Replacements in a nanobody against a bacterial Ig-like protein

The target, an Ig-like domain-containing protein from Lacticaseibacillus paracasei, possibly only part of it: MSATDADGTGIDFKSVNVSGSVDPTKPGDYEVTYSYTDASGNQVSAKATITVVSSKANINGHDSTIDQGDSWTPQNNFDGGTDAEGNVIDFREIAVEGTVDSNVPGKYKVTYSYTDQEGNVFQKTVTITVLAKHSNPTNPTNPTNPTNPTNPTNPTNPTNPT

The starting nanobody: QVQLQESGGGLVQAGGSLRLSCAASGSISSDDLMGWYRQAPGKEREFVATILPLGSPVYADSVKGRFTISRDNAKNTVYLQMNSLKPEDTAVYYCAVKGVIEGSNTYGPKYWGQGTQVTVSS

Backbone model:
């Protein structure tokens, strides 16, 4: 097969030699060497690694919103995953990076990672939003005048019931 | 362009320890992972350990509890502390930079070091 060289740089499919082979049906890392001979007759080469990944390997997760003070655990946002063989991945095999402080409003990122036996890392990052509570707690006012300051339910500090 | 410089290999008696280092020069993407692989004569290259982006380590089953990977981000350097070495750990150890996979990806370039020999005598 021939191709027209439109810019004169000599990009021709036959001018680049590739050594090494890749089987697209078998996951793994493949090393290939590209080489060509330049216009001065020098052979130029480079190596690359091509990674073939199974389409069955994946992990899933979802974003969520919680109220300030709600409980949260790392499993809350994880939706499971399957390895390259289609087997369900146990959550104990999942590395979890990131934390959620549910007492501090804000957005938190958490990343779930599965690493297969060949060192391929599959990740899913989710966002957990902690919503602020409205911060005007009603102080109960007793319509029958409060008694003297030895209030049994408060420490000596007049706490807004917070 | 990334160049990987490995050090720390050698000959050690079974039960001994070695510490490998791999310094990277050049820019490494925040999506790329540094890690360790090994290849014994006549065998396929196998995964040993890597560090996830936020610092969590991951190990192959054959080395868990004996090897520890760590990272010094200021130096773009990863270390592999190898304890309780066995003759089966004899291999050329390679430092590598590998991308993280989100969704299916059938290939991607990697950078490899030249390797450092580890030999564990019985």
């Amino acid at each position: 097969m021939s191709a027209t060289d439109a810019d004169g740089t000599g990009i021709d499919f036959k001018s680049v030699n590739v050594s090494g082979s890749v089987d697209p049906t078998k996951p793994g890392d493949y090393e290939v060497t590209y080489s060509y001979t330049d216009a001065s007759g020098n052979q130029v080469s480079a190596k690359a690694t091509i990674t073939v990944v199974s389409s069955k390997a994946n992990i899933n997760g979802h974003d969520s919103t919680i109220d300030q003070g709600d409980s949260w655990t790392p499993q809350n946002n994880f939706d499971g995953g399957t390895d390259a063989e289609g087997n369900v991945i146990d959550f104990r095999e999942i590395a979890v990076e990131g934390t959620v402080d549910s007492n501090v409003p804000g957005k938190y990122k958490v990343t779930y990672s599965y690493t297969d036996q060949e060192g391929n890392v599959f990740q899913k990052t989710v966002t957990i939003t902690v919503l602020a509570k409205h911060s005007n707690p009603t102080n109960p006012t007793n319509p029958t005048n409060p008694t003297n300051p030895t209030n049994p339910t408060n420490p000596t500090n007049p706490t807004n019931p917070t | 362009q990334v160049q990987l410089q490995e050090s720390g290999g050698g000959l050690v008696q079974a039960g001994g320890s070695l510490r490998l280092s791999c310094a990277a020069s050049g820019s490494i993407s925040s999506d790329d992972l540094m890690g360790w692989y090994r290849q014994a004569p006549g065998k396929e290259r196998e995964f040993v350990a890597t560090i996830l982006p936020l610092g969590s380590p991951v190990y192959a089953d054959s080395v868990k509890g004996r090897f520890t990977i760590s990272r010094d981000n200021a130096k773009n350097t990863v270390y592999l502390q190898m304890n309780s070495l066995k003759p089966e750990d004899t291999a050329v150890y390679y430092c590598a930079v590998k991308g993280v996979i989100e969704g299916s990806n059938t290939y991607g370039p990697k950078y490899w070091g030249q390797g450092t020999q580890v030999t564990v005598s019985s």

Both chains are numbered sequentially, without antibody numbering. Everything said here about structure and binding comes from computation, not measurement.

The site was built mostly from β-strands. The nanobody's CDR2 gathered around the target's Glu97, hydrogen-bonding to it through the backbone of Leu54, Gly55 and Ser56 and the Ser56 side chain. CDR3 followed the target's Asn120 to Gln123 and reached its Ile50. The binder's Leu33 and Leu52 flanked target Val121, while framework Phe47 lay over target Thr115, Glu118 and Gly119.

Round 1. Against the target, the L54V and Y107F form was predicted to perform worse than the working design, still the starting sequence. Leu54 had rested against the target's Glu97 and Tyr107 against its Ile50. Both replacements were hydrophobic and conservative, yet the variant could not be placed reliably, and neither could be blamed separately.

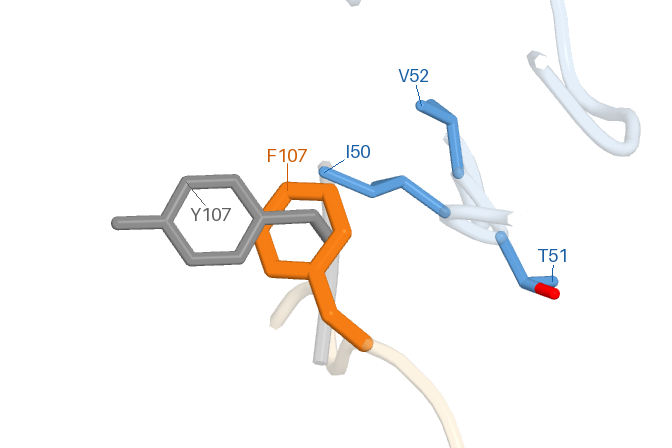
Y107F near target Ile50, Thr51 and Val52, with the old side chain gray, the new one orange and target residues blue. Throughout, dashed lines are the polar contacts of just the one model drawn; some don't hold up in repeat predictions, and the text doesn't count them.

Round 2. Under L33Y, L52V and I101D, predicted affinity fell sharply, and no dependable complex emerged. All three original residues had met the target's Val121, with Ile101 bonding to it backbone to backbone and touching target Phe122. Shortening one hydrophobic side chain, enlarging another and charging the third may have spoiled that cluster.

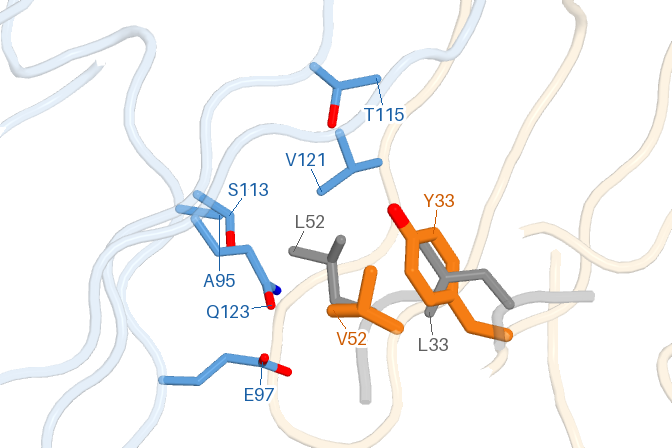
L52V and L33Y, laid onto the earlier pose, near target Glu97, Ser113 and Val121.

Round 3. On this prediction, L52H, V100F and S104D would make binding much weaker. Leu52 and Val100 had both leaned on the target's Val121, whereas Ser104 only grazed its Ser54 and Ser55. Rings may have fitted poorly where aliphatic side chains had been, but there was no trustworthy model to check.

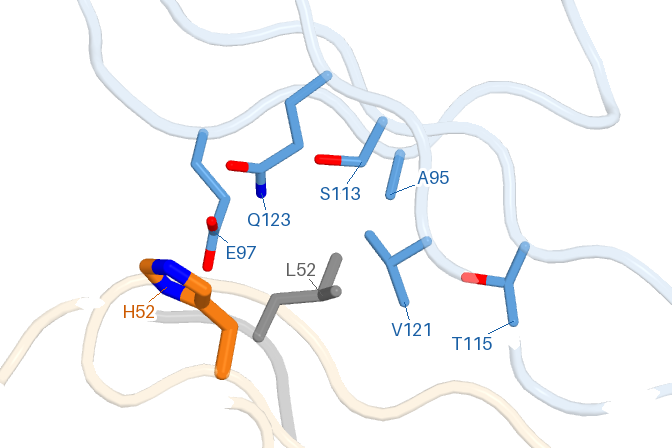
L52H, laid onto the earlier pose, near target Glu97, Ser113 and Val121.

Round 4. The L33I, L54Q and S56D form performed far worse than the working design in the prediction, with no settled orientation. Ser56 had hydrogen-bonded to the target's Glu97, and aspartate would bring like charges together. That was a plausible cause, although the leucines touching target Val121 and Glu97 had changed too.

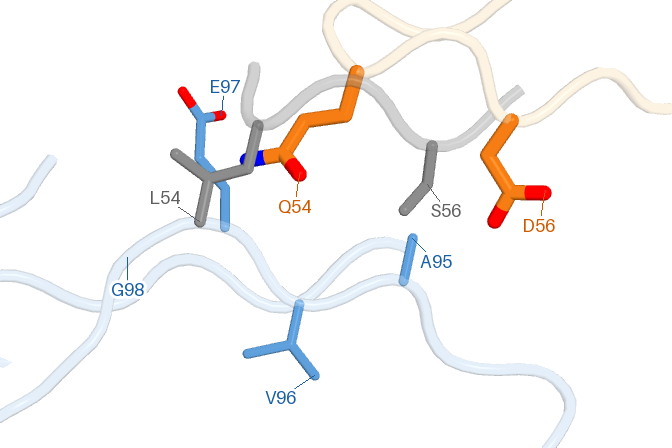
L54Q and S56D near target Ala95, Val96, Glu97 and Gly98.

Round 5. With L52M and Y107R, expected affinity went down. Met52 kept the target's Glu97 and Ser113 and reached its Ala95 and Thr111, but left its Val121. Arg107 gave up target Ile50 and merely brushed target Asp29. The binder moved, and Lys98 and Ile101 lost their hold on target Asn120, suggesting that the new contacts did not repay the old.

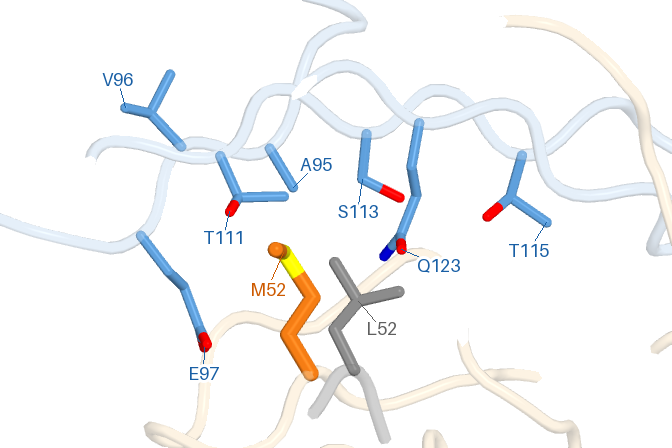
L52M near target Ala95, Glu97, Thr111 and Ser113.

Round 6. L33F, T50Y and G108L were predicted to weaken binding greatly, leaving no credible complex. Leu33 and, marginally, Thr50 had faced the target's Val121, while Gly108 skimmed its Thr49 to Thr51. All three replacements added bulk, and two aromatic rings beside one target valine may have been too much.

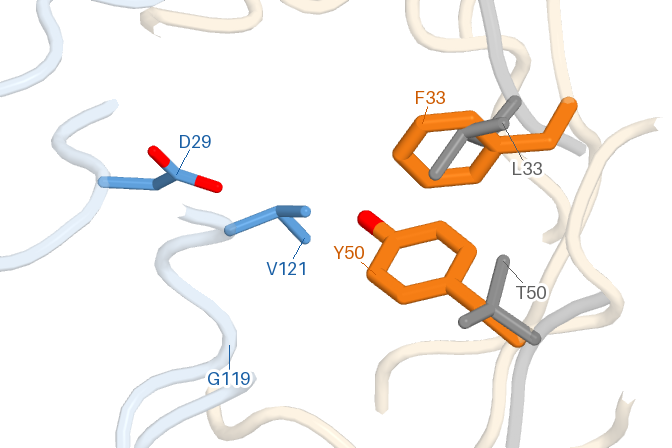
T50Y and L33F near target Asp29, Gly119 and Val121.

Round 7. The L54H, S104I and P109F form was computed to perform about on a par with the working design, which was retained. Phe109 found the target's hydrophobic Ile50 and Val52, and Ile104 had no lasting partner. As the binder shifted, Gly108 paired with the backbone of target Val53 and Tyr37 bonded to that of target Glu118. However, His54, though still touching target Glu97, lost the backbone bond to it, as did Gly55. Gains and losses apparently cancelled.

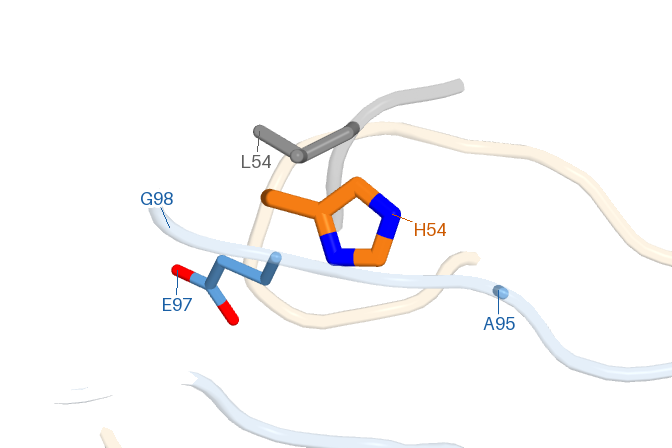
L54H near target Ala95, Glu97 and Gly98.

Round 8. Under L54I alone, predicted affinity dropped steeply, and the binder could no longer be positioned with confidence. Leu54 had offered the target's Glu97 both a packing surface and a backbone hydrogen bond. Isoleucine is the same size but branches next to the backbone, as did the valine of round 1, so it may have distorted the turn that cradled the glutamate.

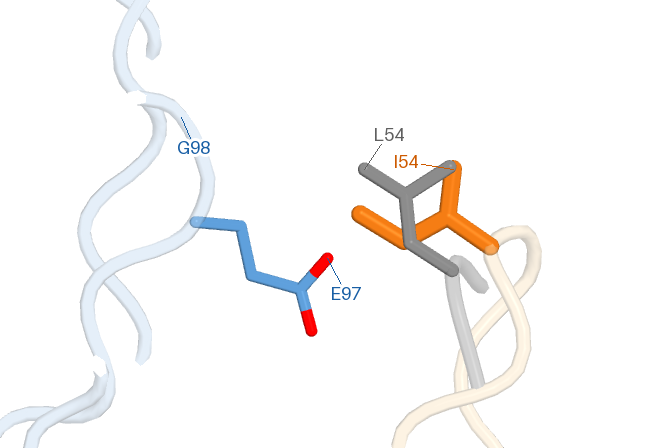
L54I beside target Glu97 and Gly98.

Round 9. On this prediction, K98R and V100P would make binding stronger. Arg98 kept the lysine's hydrogen bond to the target's Asn120 and added bonds to the backbone of its Glu118 and Gly119, as suits a guanidinium group with several donors. In the shifted complex, Pro100 kept target Gln123 but left target Val121. Arginine looked the likelier contributor, though it was not tested alone. Both replacements entered the working design.

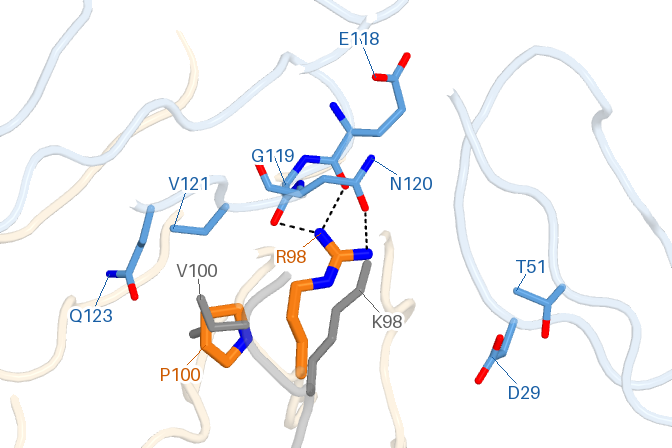
K98R and V100P near target Glu118, Gly119, Asn120, Val121 and Gln123.

Round 10. The L54N, P100L and G108I form was predicted to fare far worse than the working design and yielded no reliable structure. Leu54 had engaged the target's Glu97 and Pro100 its Gln123, while Gly108 had no steady partner. Given round 8, losing Leu54 was a reasonable suspect, but the effects could not be separated.

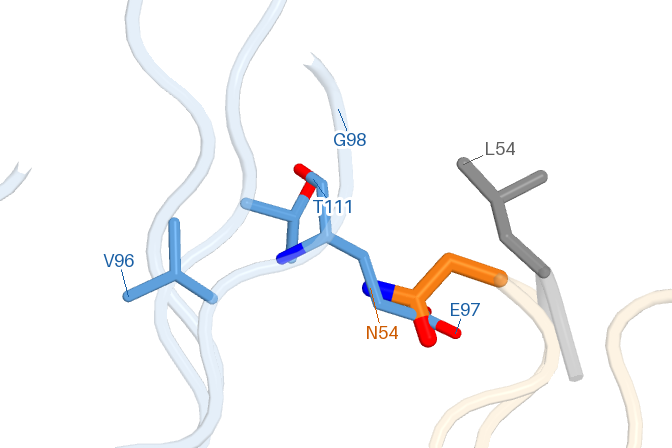
L54N, laid onto the earlier pose, near target Val96, Glu97, Gly98 and Thr111.

Round 11. With L33Y, G55F and G103A, predicted affinity probably went down. Tyr33 still met the target's Val121, and Ala103 made only glancing contacts. Phe55 spread over target Ala95 to Glu97, Thr111 and Ser113, but lost the glycine's backbone bond to Glu97. The binder shifted, pulling Phe47 off target Thr115 and Leu52 off target Glu97 and Ser113, so the ring may have displaced more than it added.

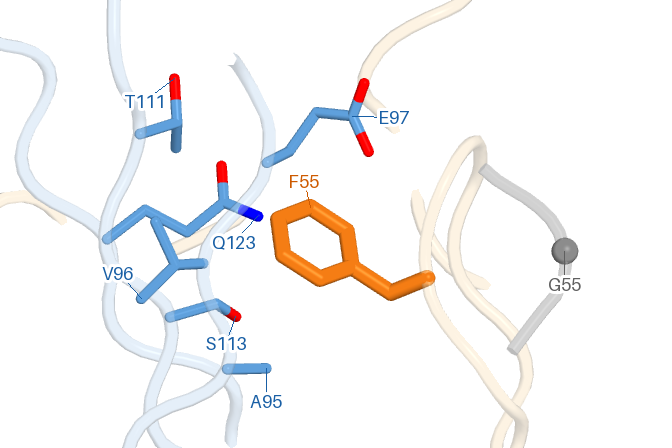
G55F near target Ala95, Val96, Glu97, Thr111 and Ser113, with the old binder laid onto the new pose.

Round 12. P100V, Y107Q and G108I were predicted to strengthen binding. The restored Val100 regained the target's Val121, and Gln107 settled against its Ile50, which the tyrosine had by then left. With the binder repositioned, Ile108 and Thr106 formed backbone-to-backbone bonds with target Thr51 and Val53, respectively. CDR3 seemed to be pairing with a strand edge, an arrangement that β-branched isoleucine favors more than flexible glycine. All three were carried forward, without separate credit.

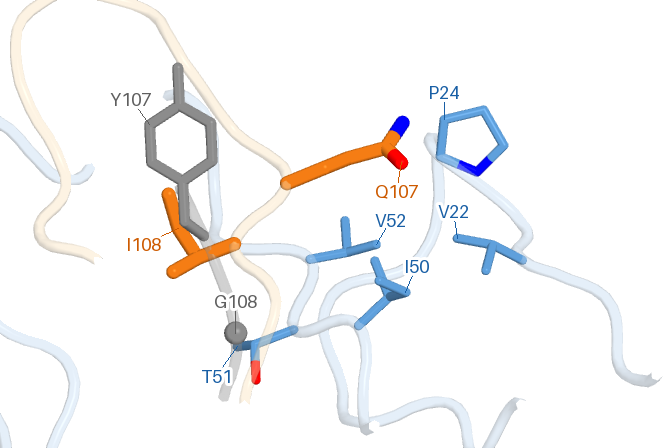
Y107Q and G108I near target Ile50, Thr51 and Val52, with the old binder laid onto the new pose.

Round 13. Against the target, the S56R and T106W form performed far worse in the prediction than the working design, with no convincing placement. Ser56 had bonded to the target's Glu97 and Thr106 to the backbone of its Val53. Arginine offered a complementary charge, but either large side chain could have crowded these close hydrogen bonds.

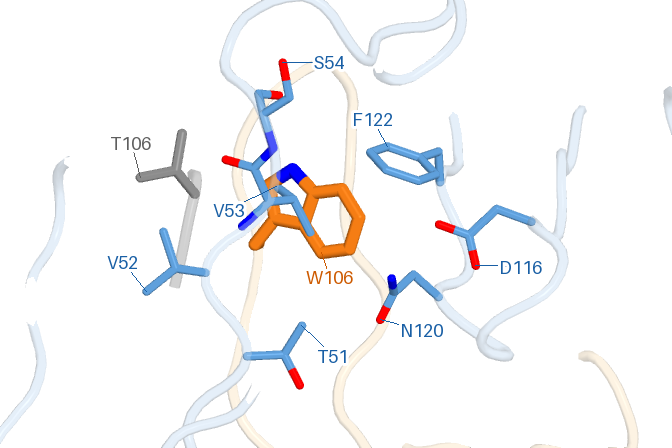
T106W, laid onto the earlier pose, near target Val52, Val53, Ser54 and Phe122.

Round 14. Under Y111D, predicted affinity held about steady, and the replacement was not adopted. Tyr111 had rested on the target's Ala48, whereas aspartate found no stable partner, and neighboring Lys110 picked up target Thr49. The ring's contact therefore appeared dispensable.

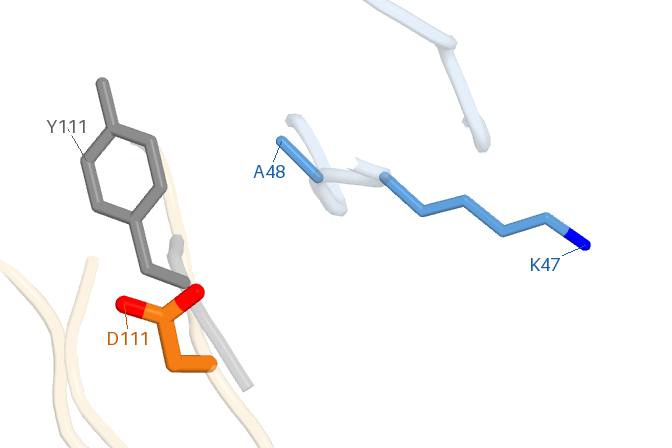
Y111D near target Lys47 and Ala48.

Round 15. On this prediction, L33I, T50Y and R98D would make binding far weaker, and the complex was too uncertain to interpret. Arg98 had donated a hydrogen bond to the backbone of the target's Gly119, which aspartate's side chain could not do. The other two replacements, both facing target Val121, had already appeared in poorly ranked variants and might also have contributed.

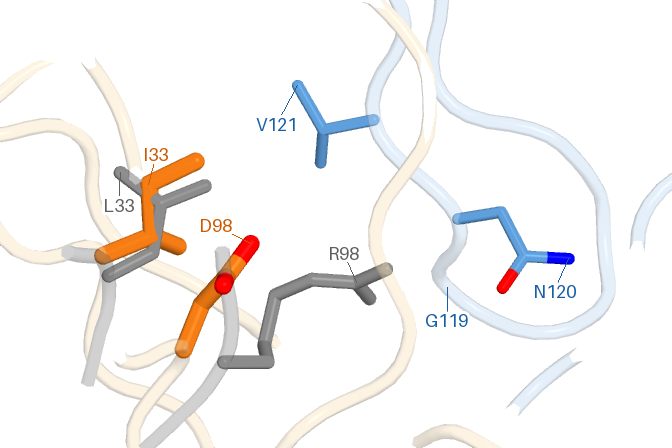
R98D and L33I, laid onto the earlier pose, near target Gly119, Asn120 and Val121.

Round 16. The P53K form was predicted to outperform the working design and succeeded it. Pro53 had touched the target's Gln123, while Lys53 bonded to its Glu97 through the backbone. Proline has no amide hydrogen, so supplying one probably mattered, and no salt bridge was seen. Elsewhere, Tyr37 gained a bond to the backbone of target Glu118 and Lys110 one to target Asn120, although Leu52, Arg98 and Ile101 each gave up some packing.

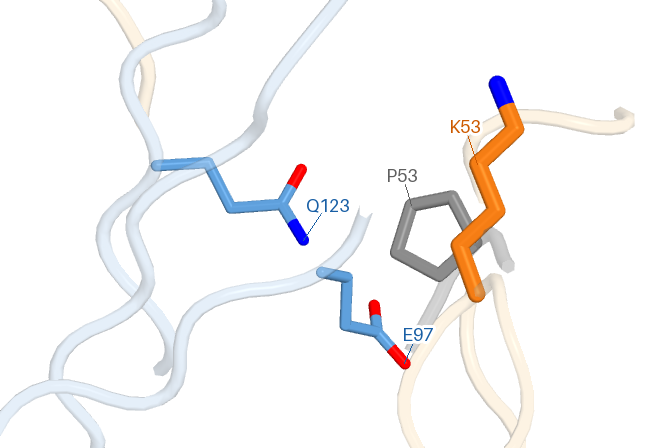
P53K near target Glu97 and Gln123.

Round 17. With V58I and V100N, expected affinity went down. Ile58 touched the target's Thr115 just as valine had. Asn100 gained a hydrogen bond to target Gln123 but left target Val121, as did Leu52, and Tyr37 lost its bond to target Glu118. The new polar contact apparently did not cover these losses.

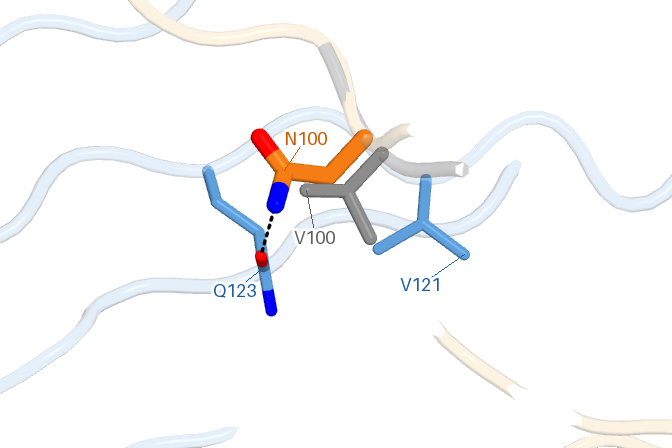
V100N near target Val121 and Gln123.

The best design came from round 16 and carried P53K, K98R, Y107Q and G108I. It was predicted to bind far better than the start, with a confidently modelled interface.

Its sequence: QVQLQESGGGLVQAGGSLRLSCAASGSISSDDLMGWYRQAPGKEREFVATILKLGSPVYADSVKGRFTISRDNAKNTVYLQMNSLKPEDTAVYYCAVRGVIEGSNTQIPKYWGQGTQVTVSS

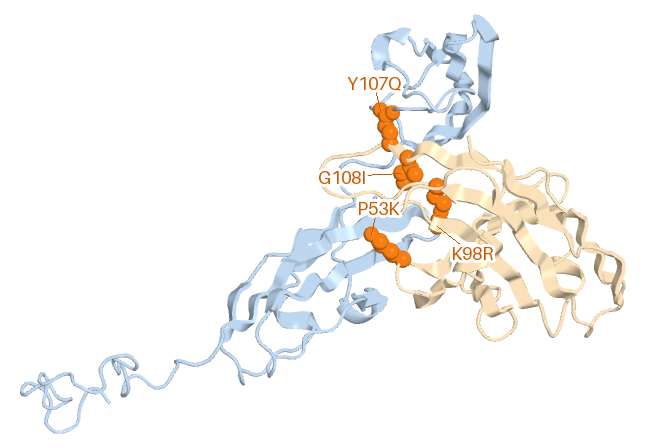
The final complex, with the target pale blue, the binder pale orange and side chains differing from the start as orange spheres.

The predictions favored a binder that surrounds the target's Glu97 with backbone donors from positions 53 to 56, with lysine in place of proline at 53, then leucine, glycine and serine. Around target Val121 they favored modest aliphatic side chains, namely Leu33, Leu52 and Val100, with Ile101 paired along the same strand. Arg98 suited the backbone at target Gly119, and framework Tyr37 and Phe47 covered the turn at target Glu118. They also favored an extended CDR3, in which Thr106, Ile108 and Lys110 pair with the backbone of target Val53, Thr51 and Thr49 while Gln107 lies over target Ile50 and Val52. Position 111 appeared forgiving.

The clearest thing to avoid was isoleucine at binder position 54. More tentatively, since these came in combinations, the predictions disfavored acidic residues at 56, 98 or 101, large side chains at 55, 56 or 106, and aromatic rings crowding the target's Val121.